Mutating a nanobody against a halobacterial DUF86 protein

The target is a DUF86 domain-containing protein from Halobacteria: MGLQKKEIESLGNAGILSPNVQDQMEEAVGFRNILAHRYGDVNHDVVYAVLHNDLHWFDQFQQEIAQWFQQRD

The starting nanobody, numbered sequentially along its chain, is: QVQLQESGGGLVQSGGSLRLSCAASRNIRILDEMGWYRQAPGNQRELVASIIGRHIASYVDSVKGRFTISRDIAENTVYLQMNSLNPEDTAVYYCKGTDYGPTDVPDYWGKGTQVTVSS

In silico complex, binder last:
């Protein structure tokens, strides 16, 4: 996923994402970036737990984006 | 530019408690990792505790069970609750925040707050 924290912030500021989805997605992208820089420094059980939780928030993110597209008519 | 401001330091008797706070500038909600470091005179600055996101905390062994790091993401603030303080905890405590971008990983440091534990 090439999504960046600033892009998520912009979607939230535009009212496209709910505040909770914005916050959780920013945290998820930040964690992805941590892993990209120092994967070996993070306990792998923690990585699995966080990534499992992030799948839920990514699903919510996609739903809010889809709702926005449907409402543009 | 991100600016970090510590507060809550001071003088306390051995066995006492202090709570440190560190607030990031109000325009910044993207510090993915925050932490506390300390430096006693004549020593190198050392990690005390850090937190990734809301929940992934780590501590140096000498403070485990006595110190607790936590953060308020909405306020972009990190806290260090310090209990059972002893004179060896005397130091300047610095807040650090790290923004993990896709390529850049800038660090930001506060100016520090003095903690002094009397025997």
């Amino acid at each position: 996923m090439g999504l960046q924290k600033k892009e998520i912030e912009s979607l939230g500021n535009a009212g496209i994402l709910s505040p909770n989805v914005q916050d959780q997605m920013e945290e998820a992208v930040g964690f992805r970036n941590i892993l990209a820089h120092r994967y070996g420094d993070v306990n792998h059980d923690v990585v699995y737990a966080v990534l499992h939780n992030d799948l839920h928030w990514f699903d919510q993110f996609q739903q809010e984006i889809a709702q926005w597209f449907q409402q543009r008519d | 530019q991100v600016q970090l401001q510590e507060s809550g330091g001071g003088l306390v008797q051995s066995g006492g408690s202090l709570r440190l706070s560190c607030a990031a500038s109000r325009n910044i909600r993207i510090l993915d990792e925050m932490g506390w470091y300390r430096q006693a005179p004549g020593n190198q600055r050392e990690l005390v505790a850090s937190i990734i996101g809301r929940h992934i905390a780590s501590y140096v062994d000498s403070v485990k069970g006595r110190f607790t790091i936590s953060r308020d993401i909405a306020e972009n603030t990190v806290y260090l609750q310090m209990n059972s303080l002893n004179p060896e905890d005397t130091a300047v405590y610095y807040c650090k925040g790290t923004d993990y971008g896709p390529t850049d990983v800038p660090d930001y440091w506060g100016k520090g707050t003095q903690v002094t534990v009397s025997s």

All structures and binding effects described here are computed, not measured.

1. Problem: What follows from mutating the binder's tyrosine 100 to phenylalanine and proline 102 to glutamine? Solution: A large predicted loss, so the starting design remains the parent sequence. Tyr100 lies against target Asn33, Ile34, His37 and Arg38 and hydrogen-bonds to Arg38, while Pro102 touches target Gln4. The mutant cannot be placed reliably. Losing the tyrosine hydroxyl may matter, but neither mutation is tested alone.

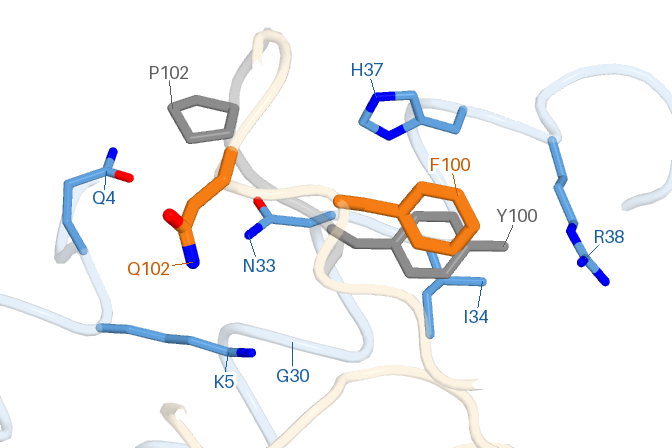
Binder tyrosine 100 to phenylalanine and proline 102 to glutamine, with old side chains gray, new ones orange, and target residues including Gln4 and Arg38 blue. Throughout, dashed lines are the polar contacts of just the one model drawn; the discussion ignores those that don't recur across predictions.

2. Problem: How do isoleucine 30 to leucine and tyrosine 100 to tryptophan affect the binder? Solution: They are expected to reduce affinity. Ile30 originally rests against target Lys5, and no dependable arrangement emerges for the mutant. Tryptophan may fit the tyrosine site poorly, or leucine's different branching may disturb the Lys5 contact.

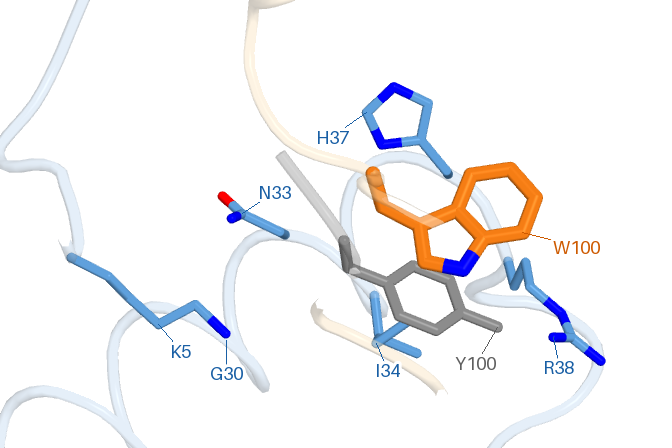
Binder tyrosine 100 to tryptophan, beside target Asn33, Ile34, His37 and Arg38.

3. Problem: What about alanine 57 to proline with aspartate 99 to glutamate? Solution: Predicted binding is about unchanged, and the parent sequence stays. Binder position 57 has no lasting target contact either way. The longer Glu99 loses Asp99's salt bridge to target Lys5, suggesting that the bridge is dispensable here or that proline compensates.

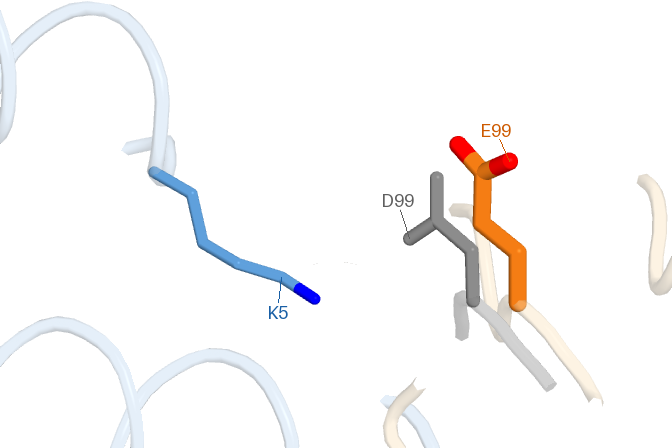
Binder aspartate 99 to glutamate, near target Lys5.

4. Problem: What comes of changing isoleucine 30 to arginine and proline 102 to alanine? Solution: The pair is predicted to strengthen binding, and this becomes the parent sequence. Binder Arg30 keeps the backbone hydrogen bond to target Lys5 and adds salt bridges to target Asp23, Glu26 and Glu27, plus a hydrogen bond to Asp23's backbone. Ala102 gives up the contact with target Gln4. A long, positive side chain reaching an acidic patch is the likely benefit, though alanine may contribute.

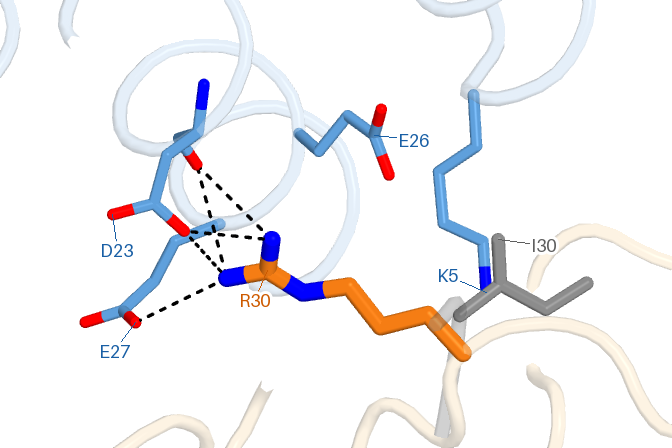
Binder isoleucine 30 to arginine, with target Lys5, Asp23, Glu26 and Glu27.

5. Problem: How does the binder fare with arginine 30 to serine and aspartate 99 to glutamate? Solution: It is expected to be a weaker binder. Short, neutral Ser30 loses the bridges to the target's acidic patch, and Glu99 only grazes target Lys5. Binder Arg29 switches its salt bridge from target Glu9 to Asp23, apparently without making up the difference.

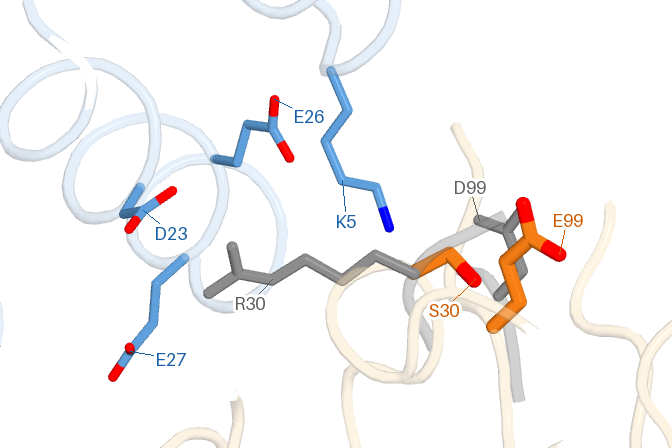
Binder arginine 30 to serine and aspartate 99 to glutamate, with target Lys5, Asp23, Glu26 and Glu27.

6. Problem: What is the effect of aspartate 32 to tryptophan with histidine 55 to asparagine? Solution: This is predicted to weaken binding greatly. Binder Asp32 pairs with target Lys5 and sits against Gly30 and Ile34, whereas binder His55 only brushes target Glu27. The mutant has no reliable placement; plausibly, tryptophan crowds the helix while removing a useful charge.

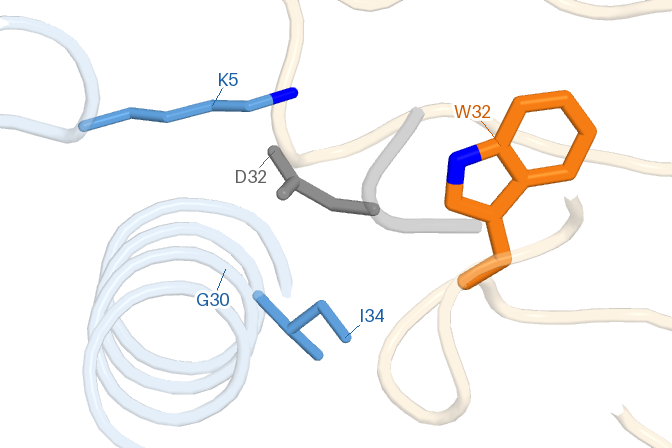
Binder aspartate 32 to tryptophan, beside target Lys5, Gly30 and Ile34.

7. Problem: What do aspartate 32 to threonine and arginine 54 to tyrosine do? Solution: They are expected to reduce affinity sharply. Neutral replacements cannot reproduce Asp32's salt bridge to target Lys5 or Arg54's to target Asp23 and Glu27. Either loss could be responsible, and the modelled complex is too uncertain to say more.

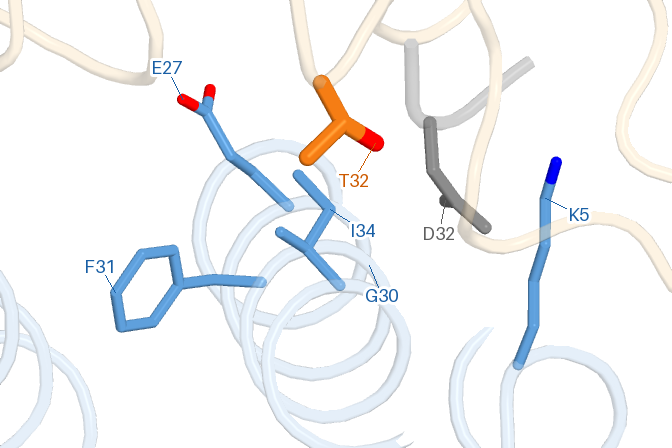
Binder aspartate 32 to threonine, with target residues including Lys5, Gly30 and Ile34.

8. Problem: What results from arginine 54 to lysine and tyrosine 100 to arginine? Solution: A large predicted loss, with no trustworthy binding geometry. Lysine keeps the charge facing target Asp23 and Glu27 but lacks arginine's broad hydrogen-bonding group. Binder Arg100 replaces an aromatic ring with a positive charge that target Arg38 may repel.

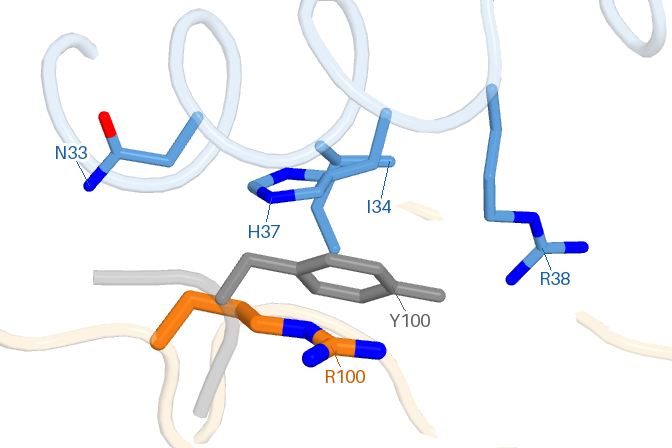
Binder tyrosine 100 to arginine, beside target Asn33, Ile34, His37 and Arg38.

9. Problem: How does the binder respond to glutamate 33 to phenylalanine and tyrosine 100 to asparagine? Solution: It is expected to be a much weaker binder. Both original residues engage target Arg38, Glu33 by charge and Tyr100 by close contact and hydrogen bonding. The new contacts are uncertain, but these mutations probably leave Arg38 without suitable partners.

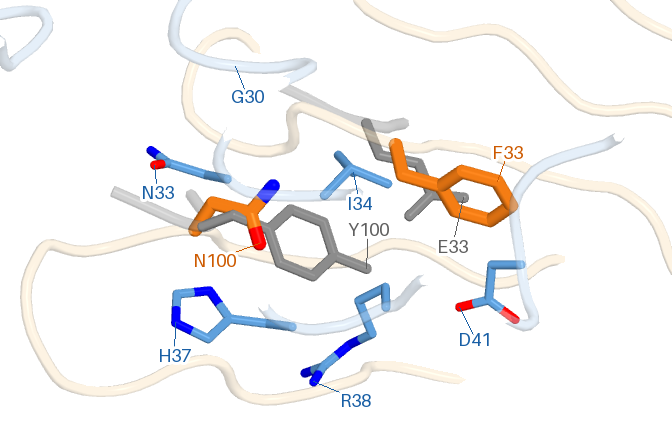
Binder glutamate 33 to phenylalanine and tyrosine 100 to asparagine, near target Ile34, His37 and Arg38.

10. Problem: What happens with aspartate 32 to glutamate and glycine 101 to isoleucine? Solution: The pair is predicted to weaken binding greatly, and no convincing complex emerges. Glu32 keeps its charge but may be too long beside target Gly30 and Ile34. Binder Gly101 only skims target Gln4 and Asn33, yet isoleucine there could crowd or stiffen the CDR3 loop.

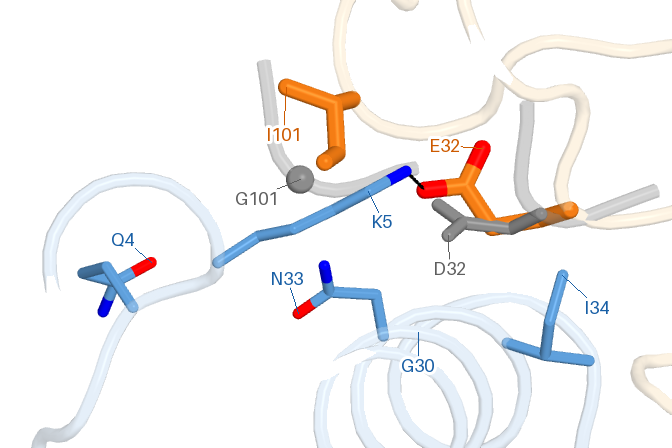
Binder aspartate 32 to glutamate and glycine 101 to isoleucine, near target Gln4, Lys5, Gly30 and Ile34.

11. Problem: What follows from arginine 30 to isoleucine with aspartate 99 to glutamate? Solution: A large predicted loss, without a dependable placement. Isoleucine cannot form Arg30's salt bridges to the target's acidic patch. Trial 5 differs only in having Ser30 and suffers less, suggesting that here a hydrophobic side chain suits this charged surface less than a small polar one.

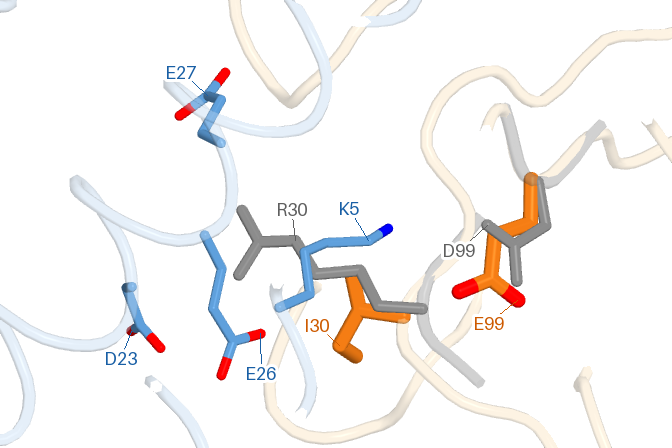
Binder arginine 30 to isoleucine and aspartate 99 to glutamate, with target Lys5, Asp23, Glu26 and Glu27.

12. Problem: What about arginine 29 to aspartate with aspartate 99 to glutamate? Solution: This is expected to reduce affinity. Binder Arg29 lies along target Lys5 and Lys6 and bridges to Glu9. Asp29 holds no steady contact, and Glu99 scarcely reaches Lys5. The lost charge pairs seem to outweigh new CDR3 backbone hydrogen bonds to target Asn33 and His37.

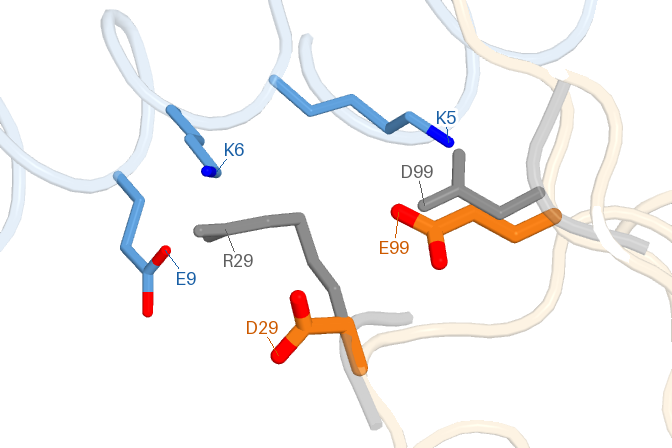
Binder arginine 29 to aspartate and aspartate 99 to glutamate, with target Lys5, Lys6 and Glu9.

13. Problem: What do arginine 30 to serine and arginine 54 to lysine do together? Solution: They are predicted to weaken binding greatly. Ser30 loses the acidic patch, while Lys54 keeps a salt bridge to target Asp23 but holds Glu27 only by a backbone hydrogen bond. Binder Asp99 also loses its bridge to target Lys5. Thinning both arginines' contacts with the same patch probably compounds the cost.

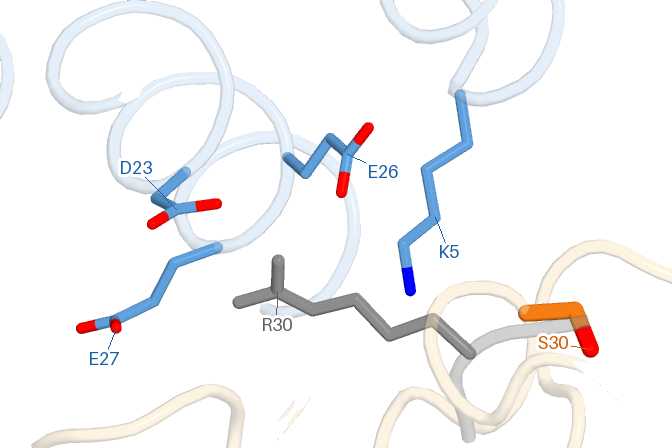
Binder arginine 30 to serine, with target Lys5, Asp23, Glu26 and Glu27.

14. Problem: What is the effect of glutamate 33 to tyrosine and aspartate 99 to tyrosine? Solution: A predicted loss. The binder gives up Glu33's salt bridge to target Arg38 and Asp99's to target Lys5. Tyr33 finds no stable partner, while Tyr99 leans against Lys5. That contact and added CDR3 backbone hydrogen bonds appear insufficient to replace the charge pairs.

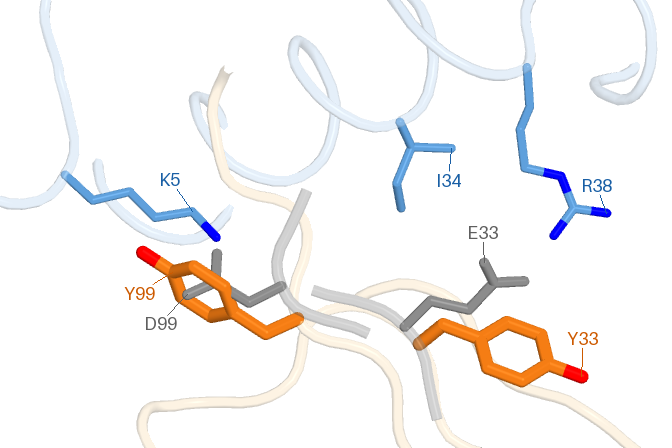
Binder glutamate 33 to tyrosine and aspartate 99 to tyrosine, with target Lys5, Ile34 and Arg38.

15. Problem: How do arginine 54 to tyrosine and isoleucine 56 to phenylalanine fare? Solution: They are expected to reduce affinity sharply. Tyr54 touches target Asp23 and Glu27 and hydrogen-bonds to Glu26, but forms no salt bridges. Phe56 exchanges target Phe31 and Val46 for Glu27 and Val50. Binder Arg29 and Arg30 also lose bridges to target Glu9 and Glu27, respectively, so poorer charge pairing is a plausible cause.

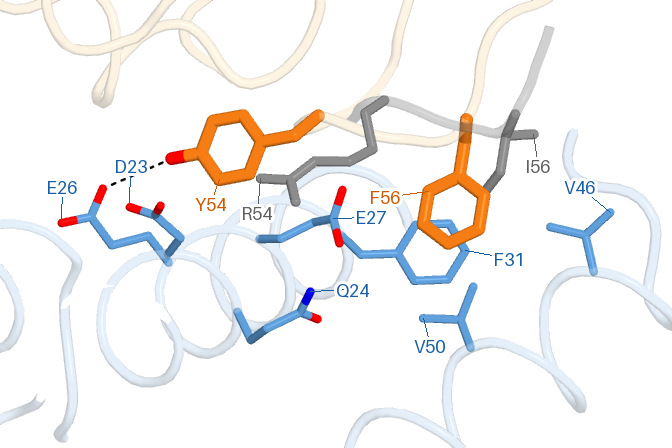
Binder arginine 54 to tyrosine and isoleucine 56 to phenylalanine, near target Asp23, Glu27, Phe31 and Val50.

16. Problem: What comes of isoleucine 56 to glutamine and aspartate 99 to glutamine? Solution: Expected affinity is about the same, and the parent sequence stays. Gln56 leaves target Phe31 and Val46 to touch Val42 and hydrogen-bond to the backbone of Asp41 and Asn43. Gln99 loses the bridge to target Lys5, while binder His55 gains contacts with target Glu27 and Phe31. These changes may cancel.

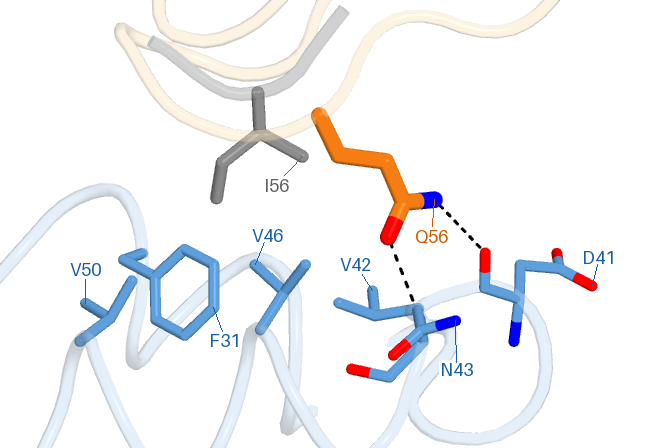
Binder isoleucine 56 to glutamine, near target Phe31, Asp41, Val42, Asn43 and Val46.

17. Problem: What results from alanine 57 to proline and proline 106 to threonine? Solution: The pair is expected to enhance affinity, and this becomes the parent sequence. Neither position steadily touches the target before or after, so direct contacts offer no explanation. Binder Tyr100 gains backbone hydrogen bonds to target Lys5 and Asn33, and Gly101 to target His37, while Arg30 loses its bond to Lys5. Altered loop shape may be responsible, but neither mutation can be credited alone.

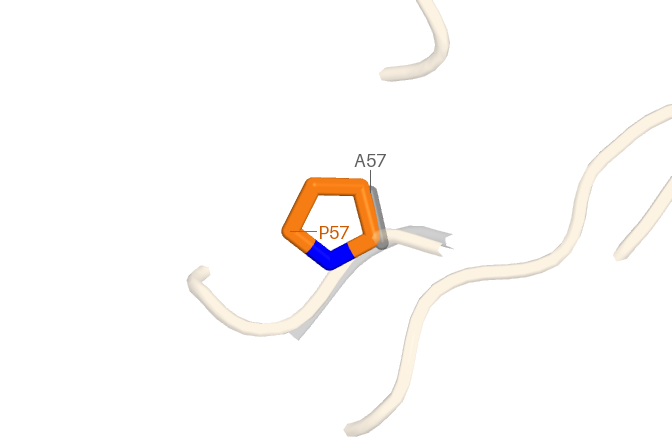
Binder alanine 57 to proline, with no target residue close enough to draw.

18. Problem: What happens with arginine 54 to glycine and valine 105 to asparagine? Solution: A large predicted loss. Gly54 has no side chain to bridge to target Asp23 and Glu27, and Asn105 loses valine's contact with target His37. Binder Arg29 moves from target Glu9 to the acidic patch, apparently too little to compensate.

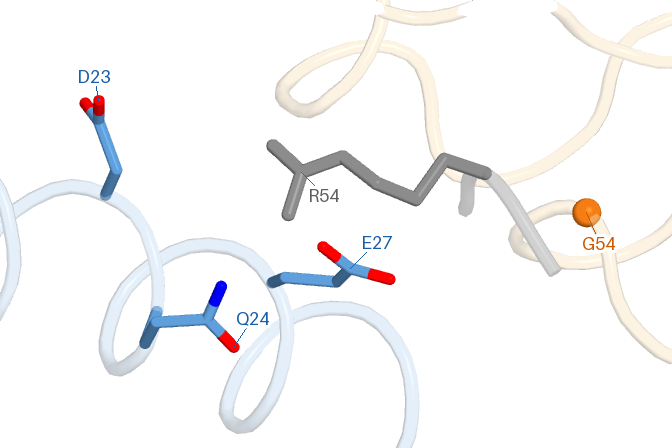
Binder arginine 54 to glycine, with target Asp23, Gln24 and Glu27.

The best design overall comes from trial 17: QVQLQESGGGLVQSGGSLRLSCAASRNIRRLDEMGWYRQAPGNQRELVASIIGRHIPSYVDSVKGRFTISRDIAENTVYLQMNSLNPEDTAVYYCKGTDYGATDVTDYWGKGTQVTVSS

It carries isoleucine 30 to arginine, alanine 57 to proline, proline 102 to alanine and proline 106 to threonine. It is expected to be a much stronger binder than the start, with moderate confidence in the modelled interface.

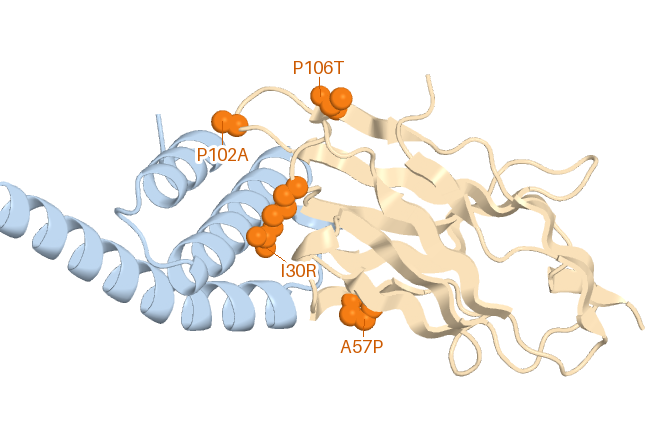
The final complex, with the target pale blue, the binder pale orange and side chains that differ from the start as orange spheres.

The predictions favor a binder that matches this target's charges: arginines at 30 and 54 for the target's Asp23, Glu26 and Glu27 patch, Arg29 for target Glu9, compact Asp32 for target Lys5, and Glu33 for target Arg38. They also favor keeping Tyr100 against target Asn33, Ile34, His37 and Arg38, with small Gly101 beside it and nonpolar Val105 against His37. Binder Ile52 and Ile56 cover the hydrophobic surface around target Phe31. Positions 56 and 99 allow some latitude, since glutamines at both leave predicted binding similar.

The predictions disfavor removing the arginines or replacing binder Asp32, Glu33 or Tyr100. Even similar replacements at 32, 54 and 100 accompany predicted losses. Because mutations come in pairs throughout, each single-position preference remains an inference.